The target was a cyclophilin-like domain-containing protein from Chryseobacterium.

Target sequence, possibly a single domain: MKKLLYSFLILSSATVWSQQKLAFADNAIGTVNIFNAKKSVLQVSKTYTAANLPASLKKYSSIFTKGITEYKFKNGENVLDRMSLAEINTQYGLPKDTPVFIGEYEFNDTSILIYPEIIDKGEVKDHNGKKTLFVTLR

Starting minibinder sequence: SRREAAFERFVEGLEALARAGRVDPNSYIFIRQEARRLIREGKLDEFLAYVREAAPQLPKLPPEEAEAFIRFAEGLVRELQ

Structure prediction before any mutation:
Amino acid sequence: MKKLLYSFLILSSATVWSQQKLAFADNAIGTVNIFNAKKSVLQVSKTYTAANLPASLKKYSSIFTKGITEYKFKNGENVLDRMSLAEINTQYGLPKDTPVFIGEYEFNDTSILIYPEIIDKGEVKDHNGKKTLFVTLR
Amino acid sequence: SRREAAFERFVEGLEALARAGRVDPNSYIFIRQEARRLIREGKLDEFLAYVREAAPQLPKLPPEEAEAFIRFAEGLVRELQ
């Protein structure tokens, strides 16, 4: 039932908003909170300011105005699931290129990969006359 | 690897159910996440136990389709062993 199906989510769903800083690993977006809970497989590599973002993230400088922390997988292999925002949109019955709100951040480029474990829930709401996905971070 | 291929086949089956309206988006994302972890870690008995528990609890998935999906997952595990 719901208890077993959503056990990860129930345990972590009470995380407060102020703890939701973005991070990245293997070219996909996660959060510092979730990555720090996975120190068995991930370690901090470098912290970037908004002015010196890695090349792969420079086009998103308007999102990462407070910088971002890079993590590396300890064994050199990504063992976590990743999904594009376009793929996530499709699951909610939305056009692939519909902007997605993740916490306070608006992502207009839906080719961006995220770690879905950071998702607490997704809700489709009206935004400027369009059905738009709003993701609550865990 | 064989585990990654098995995970991809599992996701194809899960996605077909989602497209048929049997699995809501939140459930799709979390089942996919748990399956990847368990299959990649080689915890195949735990993977089957998870699918056997989760599939019957999906509100839009008829019991006969839930049983078929469980047998599908069991088949994927047999191919790994």

Every structure here was computed, and every binding outcome was inferred from those models rather than measured.

## Design 1: p.Ile31Leu and p.Arg32Gln

Two neighbours in the binder's second helix changed together, Ile31 to its isomer leucine and Arg32 to uncharged glutamine. The starting design, which served as the parent, could not be placed reliably on the target, so neither residue had contacts to describe. Predicted binding was reduced, and the parent was kept. The variant's placement was also uncertain, leaving no structural explanation.

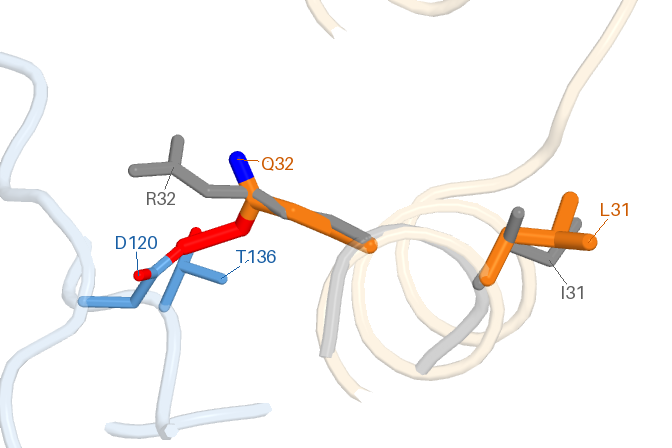
The p.Ile31Leu and p.Arg32Gln sites, superimposed near target Asp120 and Thr136, with old side chains in gray, new ones in orange and target residues in blue. In every panel, a dashed line is a polar contact in that particular model; some don't hold up in repeat predictions, and the text doesn't count them.

## Design 2: p.Gln33Ser

Binder Gln33, also in helix 2 and without assignable contacts, was shortened to serine. The mutation was predicted to strengthen binding, and this design became the parent. The binder now had a credible pose, in which Ser33 only grazed target Asp81, Pro116 and Glu117. Since serine contributed so little contact, the gain probably came from removing a longer side chain that had crowded the approach of the helix.

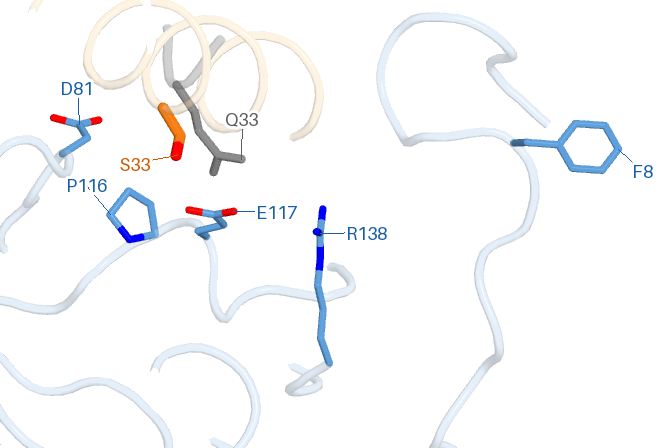
The p.Gln33Ser site with target Phe8, Asp81, Pro116, Glu117 and Arg138.

## Design 3: p.Asn26Ser and p.Tyr28His

Near the start of helix 2, binder Asn26 had hydrogen-bonded to target Tyr92 and the backbone of Gly122, while binder Tyr28 had rested against target Gln91. With serine and histidine in their places, the design came out far behind in the prediction and was dropped. It no longer docked convincingly. The smaller side chains may have failed to reach their partners, although the loss could not be assigned to either one.

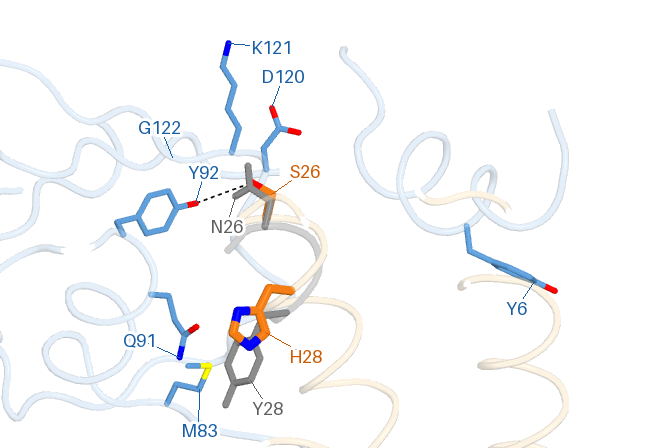
The p.Asn26Ser and p.Tyr28His sites among target residues including Gln91, Tyr92 and Gly122.

## Design 4: p.Ile29Ser

Serine replaced binder Ile29, which had extended from helix 2 onto target Pro116 and Ile119. This was predicted to be very harmful, and isoleucine stayed. The model no longer gave a dependable complex. A small hydroxyl group is a poor substitute for a branched hydrocarbon against nonpolar partners, so the mutation likely removed a hydrophobic anchor.

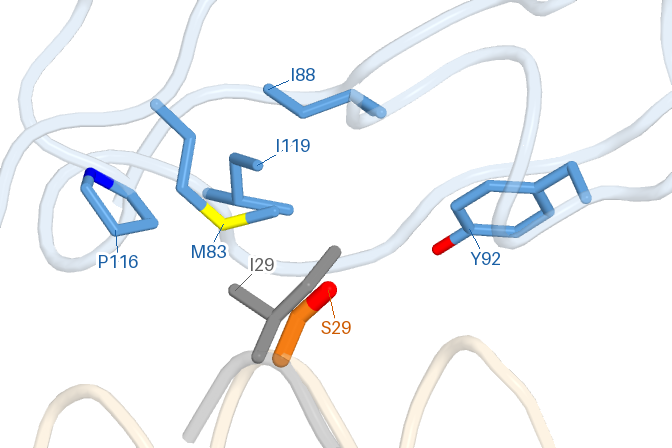
The p.Ile29Ser site with target Met83, Ile88, Tyr92, Pro116 and Ile119.

## Design 5: p.Arg40Met

Toward the far end of helix 2, binder Arg40 had formed a salt bridge with Glu77 and lain against Val79, both in a target loop. Changing it to methionine greatly improved predicted binding, and the mutation was carried forward with Ser33.

Met40 packed against both target residues. The gain came despite the lost salt bridge and a new close approach between two acids, binder Glu4 and target Glu77. Exposed salt bridges often contribute little because water competes for the charges, and a flexible nonpolar chain may have better suited Val79 and the hydrocarbon portion of Glu77.

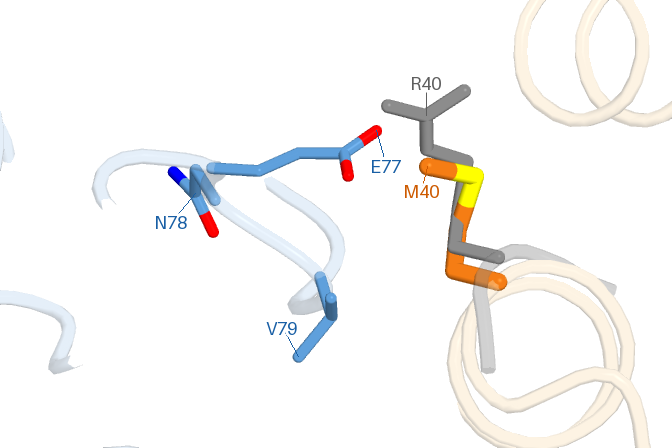
The p.Arg40Met site beside target Glu77, Asn78 and Val79.

## Design 6: p.Phe30Glu

Binder Phe30 in helix 2, whose ring had leaned on target Tyr6 and Arg138, became glutamate. Predicted binding was essentially unchanged, and the parent stood. Glu30 found no lasting partner, and the binder shifted, with its Glu4 no longer near target Glu77. Either the aromatic contacts were worth little, or relief of that repulsion offset their loss.

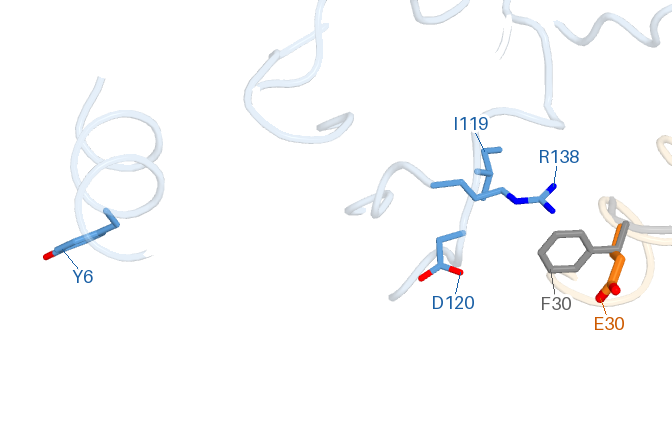
The p.Phe30Glu site with target Tyr6, Ile119, Asp120 and Arg138.

## Design 7: p.Tyr50Asn and p.Leu58Lys

Both mutated binder residues had faced target Leu5: Tyr50 brushed it from helix 3, and Leu58 packed against it from a loop. The polar replacements were predicted to be harmless but offered no advantage and were not kept. In a shifted pose, Asn50 lightly touched target Tyr6, Lys58 held no consistent contact, and binder Glu4 again moved away from target Glu77. The original contacts therefore appeared dispensable.

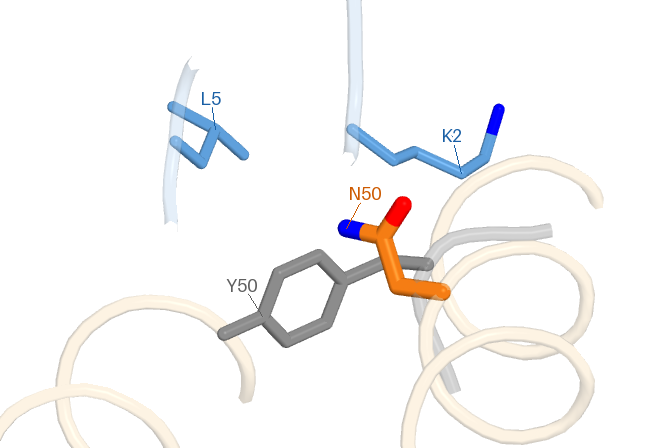
The p.Tyr50Asn site near target Lys2 and Leu5.

## Design 8: p.Phe30Ile

Binder Phe30, the partner of target Tyr6 and Arg138, was changed this time to nonpolar isoleucine. The design came out about level in the prediction, so phenylalanine remained. Ile30 made no persistent contact. Elsewhere, binder Asn26 lost its bond to target Gly122, binder Ile29 left target Met83, and binder Glu4 drew away from target Glu77. With both a charged and an aliphatic replacement tolerated, position 30 seemed to carry little of the interface.

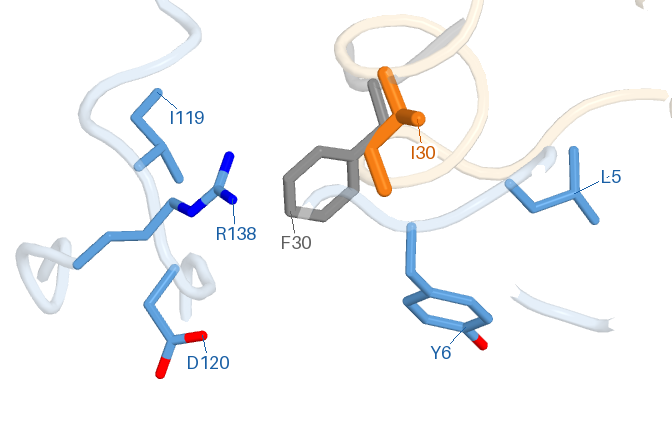
The p.Phe30Ile site with target Leu5, Tyr6, Ile119, Asp120 and Arg138.

## Design 9: p.Pro25Trp

At the head of helix 2, binder Pro25 had nestled against Gln91 and Tyr92 of a target helix. Tryptophan there was predicted to weaken binding severely and was rejected. No trustworthy pose remained. The large indole may not have fitted where the compact proline had sat, and proline's rigid backbone may also have helped shape the start of the helix.

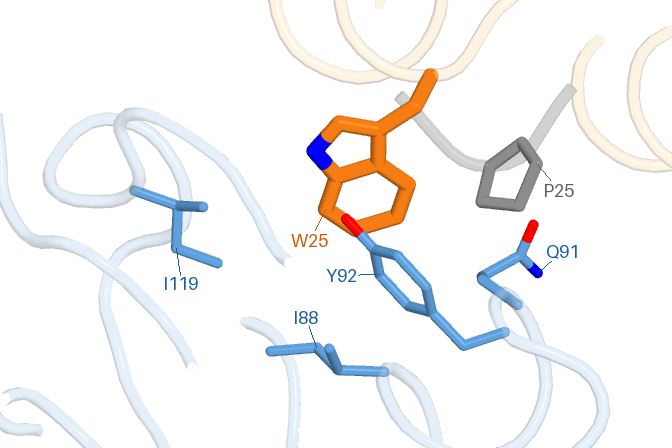
The p.Pro25Trp site with target Ile88, Gln91, Tyr92 and Ile119.

## Design 10: p.Pro25Asn and p.Arg32Ile

Binder Pro25, against target Gln91 and Tyr92, became asparagine, and binder Arg32 became isoleucine. The arginine had lain along target Asp81 and Met83, forming a salt bridge with Asp81 and a hydrogen bond to the Arg82 backbone. Predicted binding was sharply reduced, and the parent was retained. The variant could not be positioned with confidence. Isoleucine could supply neither polar interaction, which was a plausible cause, but losing proline might have been enough.

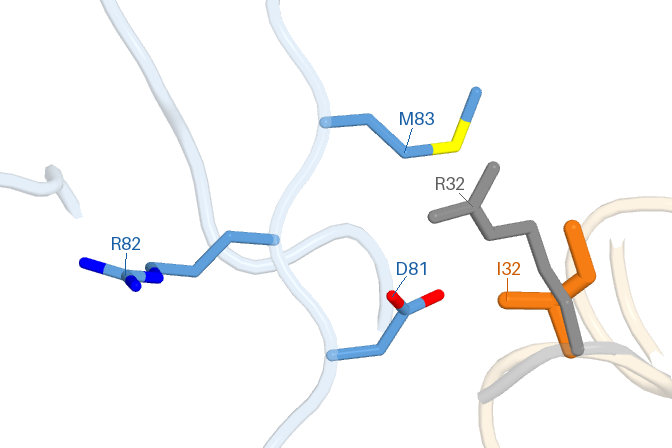
The p.Arg32Ile site, overlaid on the parent's pose, with target Asp81, Arg82 and Met83.

## Design 11: p.Tyr28Leu and p.Leu58Glu

In the parent, binder Tyr28 spanned target Met83 and Gln91, and binder Leu58 touched target Leu5. The design with leucine and glutamate at these positions came out behind in the prediction and was set aside.

Leu28 reached only Gln91, and Glu58 had no stable partner. As the pose moved, binder Ile29 traded target Met83 for Tyr92, and binder Phe30 lost target Arg138. Because Leu58 had been replaceable in design 7, poorer coverage of Met83 seemed the likelier cause, though the new negative charge could not be excluded.

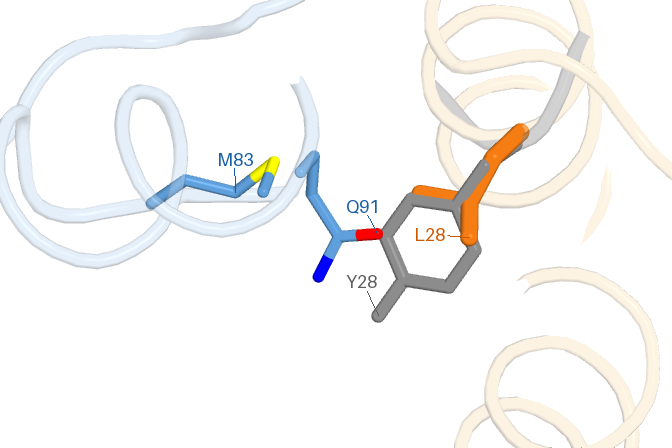
The p.Tyr28Leu site with target Met83 and Gln91.

## Design 12: p.Asn26Leu and p.Glu41Leu

Leucines were placed near opposite ends of helix 2. Binder Asn26 had hydrogen-bonded to target Tyr92 and the Gly122 backbone, whereas binder Glu41 had only skimmed target Val41. The pair was predicted to be helpful, and both joined Ser33 and Met40 in the new parent.

Leu26 settled against target Tyr6 and Lys121, and Leu41 against target Val79. Binder Arg37 also gained contact with target Leu80, and binder Glu4 was no longer close to target Glu77. Added nonpolar packing probably outweighed the lost hydrogen bonds, but neither leucine was tested alone.

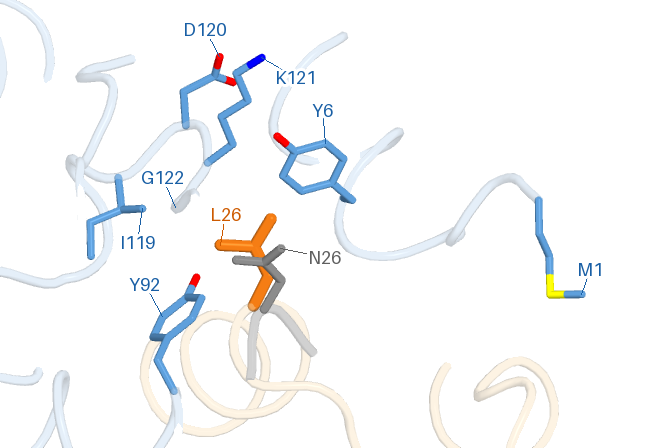
The p.Asn26Leu site among target residues including Tyr6, Tyr92, Lys121 and Gly122.

## Design 13: p.Tyr28Ser and p.Pro59Trp

Binder Tyr28, which had covered target Met83 and Gln91, became serine, and Pro59, a binder loop residue with no regular target contact, became tryptophan. Together they were predicted to weaken binding greatly, and neither was kept. Ser28 hydrogen-bonded to Gln91 but lost the ring's packing, while Trp59 did not engage the target. This fitted a preference for tyrosine at position 28, although replacing the proline might also have disturbed the loop.

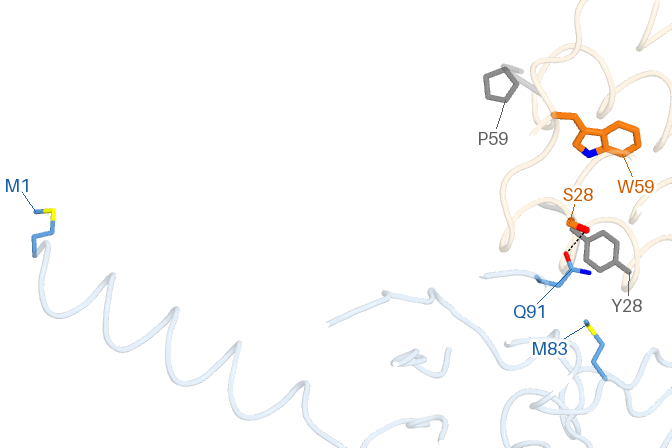
The p.Tyr28Ser and p.Pro59Trp sites with target Met1, Met83 and Gln91.

## Design 14: p.Ala18Ser and p.Arg36Trp

Binder Ala18 in helix 1 had made only glancing contact with target Gln91. Binder Arg36 in helix 2 had stretched along target Val79, Leu80 and Asp81, hydrogen-bonding to the backbones of Asn78 and Leu80. The prediction put the double mutant behind the parent, which was kept.

Ser18 gained a hydrogen bond to Gln91. Trp36 still touched Leu80 and Asp81 but lacked the backbone bonds. Binder Tyr28 lost target Met83, and binder Arg37 moved away from target Leu80 and Lys38. The likeliest cost was at position 36, where a rigid indole could not imitate arginine's reach to backbone carbonyls, though that mutation was not isolated.

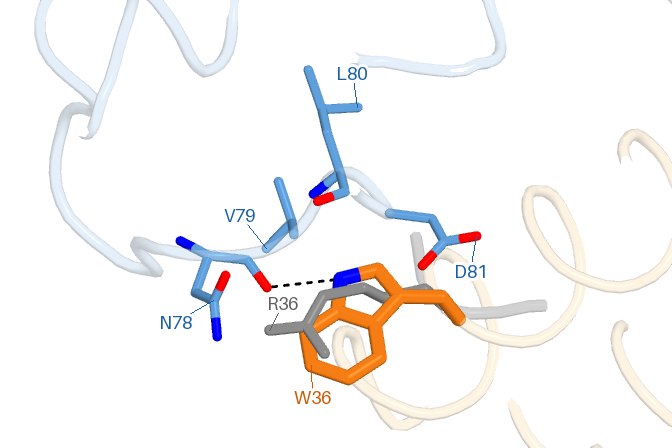
The p.Arg36Trp site along target Asn78, Val79, Leu80 and Asp81.

## Design 15: p.Arg32His

Histidine replaced binder Arg32, which had packed against target Asp81 and Met83 and paired its charge with Asp81. The mutation was predicted to be harmful and was not adopted. His32 kept the Met83 contact but offered Asp81 a hydrogen bond in place of the salt bridge. Binder Ser33 gained contacts with Asp81 and binder Arg36 bonded to the target's Val79 backbone, while binder Arg37 left target Leu80 and Lys38. Those gains apparently did not compensate, suggesting that Asp81 favored a long cation over a shorter, mostly neutral ring.

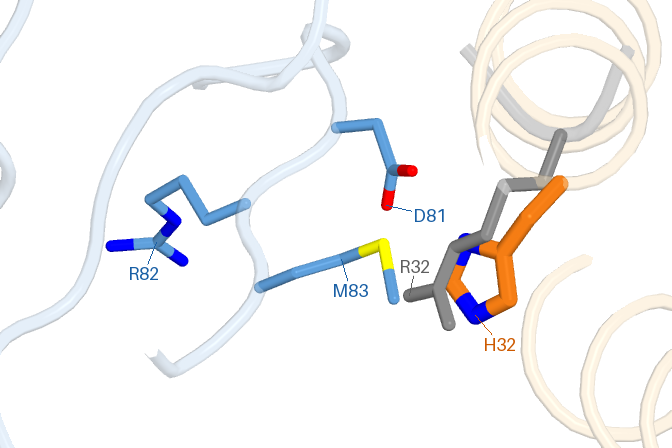
The p.Arg32His site with target Asp81, Arg82 and Met83.

## Design 16: p.Ile29Trp and p.Leu41Tyr

Two aliphatic binder residues became aromatic: Ile29, which had touched target Met83 and Pro116, and Leu41, which had touched target Val79. Predicted binding fell steeply, and the parent stayed.

Both side chains kept their partners, with Trp29 adding target Ile88, Tyr92 and Ile119, and Tyr41 adding target Val41. Binder Arg37 again parted from target Leu80 and Lys38. The contacts did not explain so large a decline, though the bulky rings may have kept the helix from seating closely.

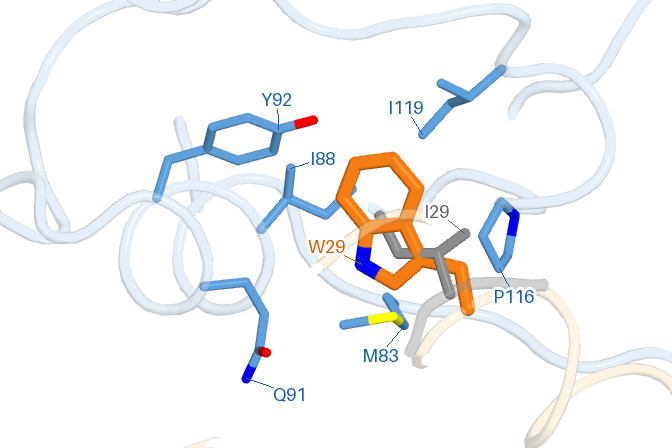
The p.Ile29Trp site with target Met83, Ile88, Gln91, Tyr92, Pro116 and Ile119.

## What the predictions favored

Design 12 was the best overall, with a confidently modelled interface and predicted binding far ahead of the start. It carried p.Asn26Leu, p.Gln33Ser, p.Arg40Met and p.Glu41Leu.

Final sequence: SRREAAFERFVEGLEALARAGRVDPLSYIFIRSEARRLIMLGKLDEFLAYVREAAPQLPKLPPEEAEAFIRFAEGLVRELQ

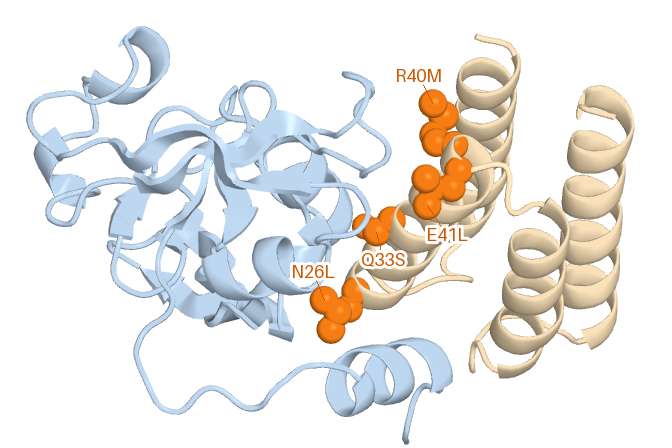
The final complex, with the target in pale blue, the binder in pale orange and side chains that differ from the start as orange spheres.

Binder helix 2 carried most of the modelled interface, with helix 3 adding contacts to target Leu4 and Leu5. At the start of helix 2, the predictions favored compact Pro25, aromatic Tyr28 and medium-sized, hydrophobic Ile29 against the target surface formed by Met83, Gln91, Tyr92 and Pro116. The evidence for Tyr28 came only from paired mutations.

In the middle of the helix they favored Arg32 opposite target Asp81, a small residue at 33, and probably Arg36 for bonding to the target loop's backbone. At the far end they favored nonpolar Met40 over target Val79, and the leucines at 26 and 41 helped as a pair. Binder positions 30, 50 and 58 appeared more tolerant, although glutamate at 58 remained in doubt.

The predictions argued against tryptophan at 25, a small polar residue or probably a bulky one at 29, smaller side chains at 28, and replacing the arginines at 32 and 36. Extra contacts or hydrogen bonds did not by themselves improve predicted binding, which seemed to depend more on matching each side chain's size and chemistry to its site.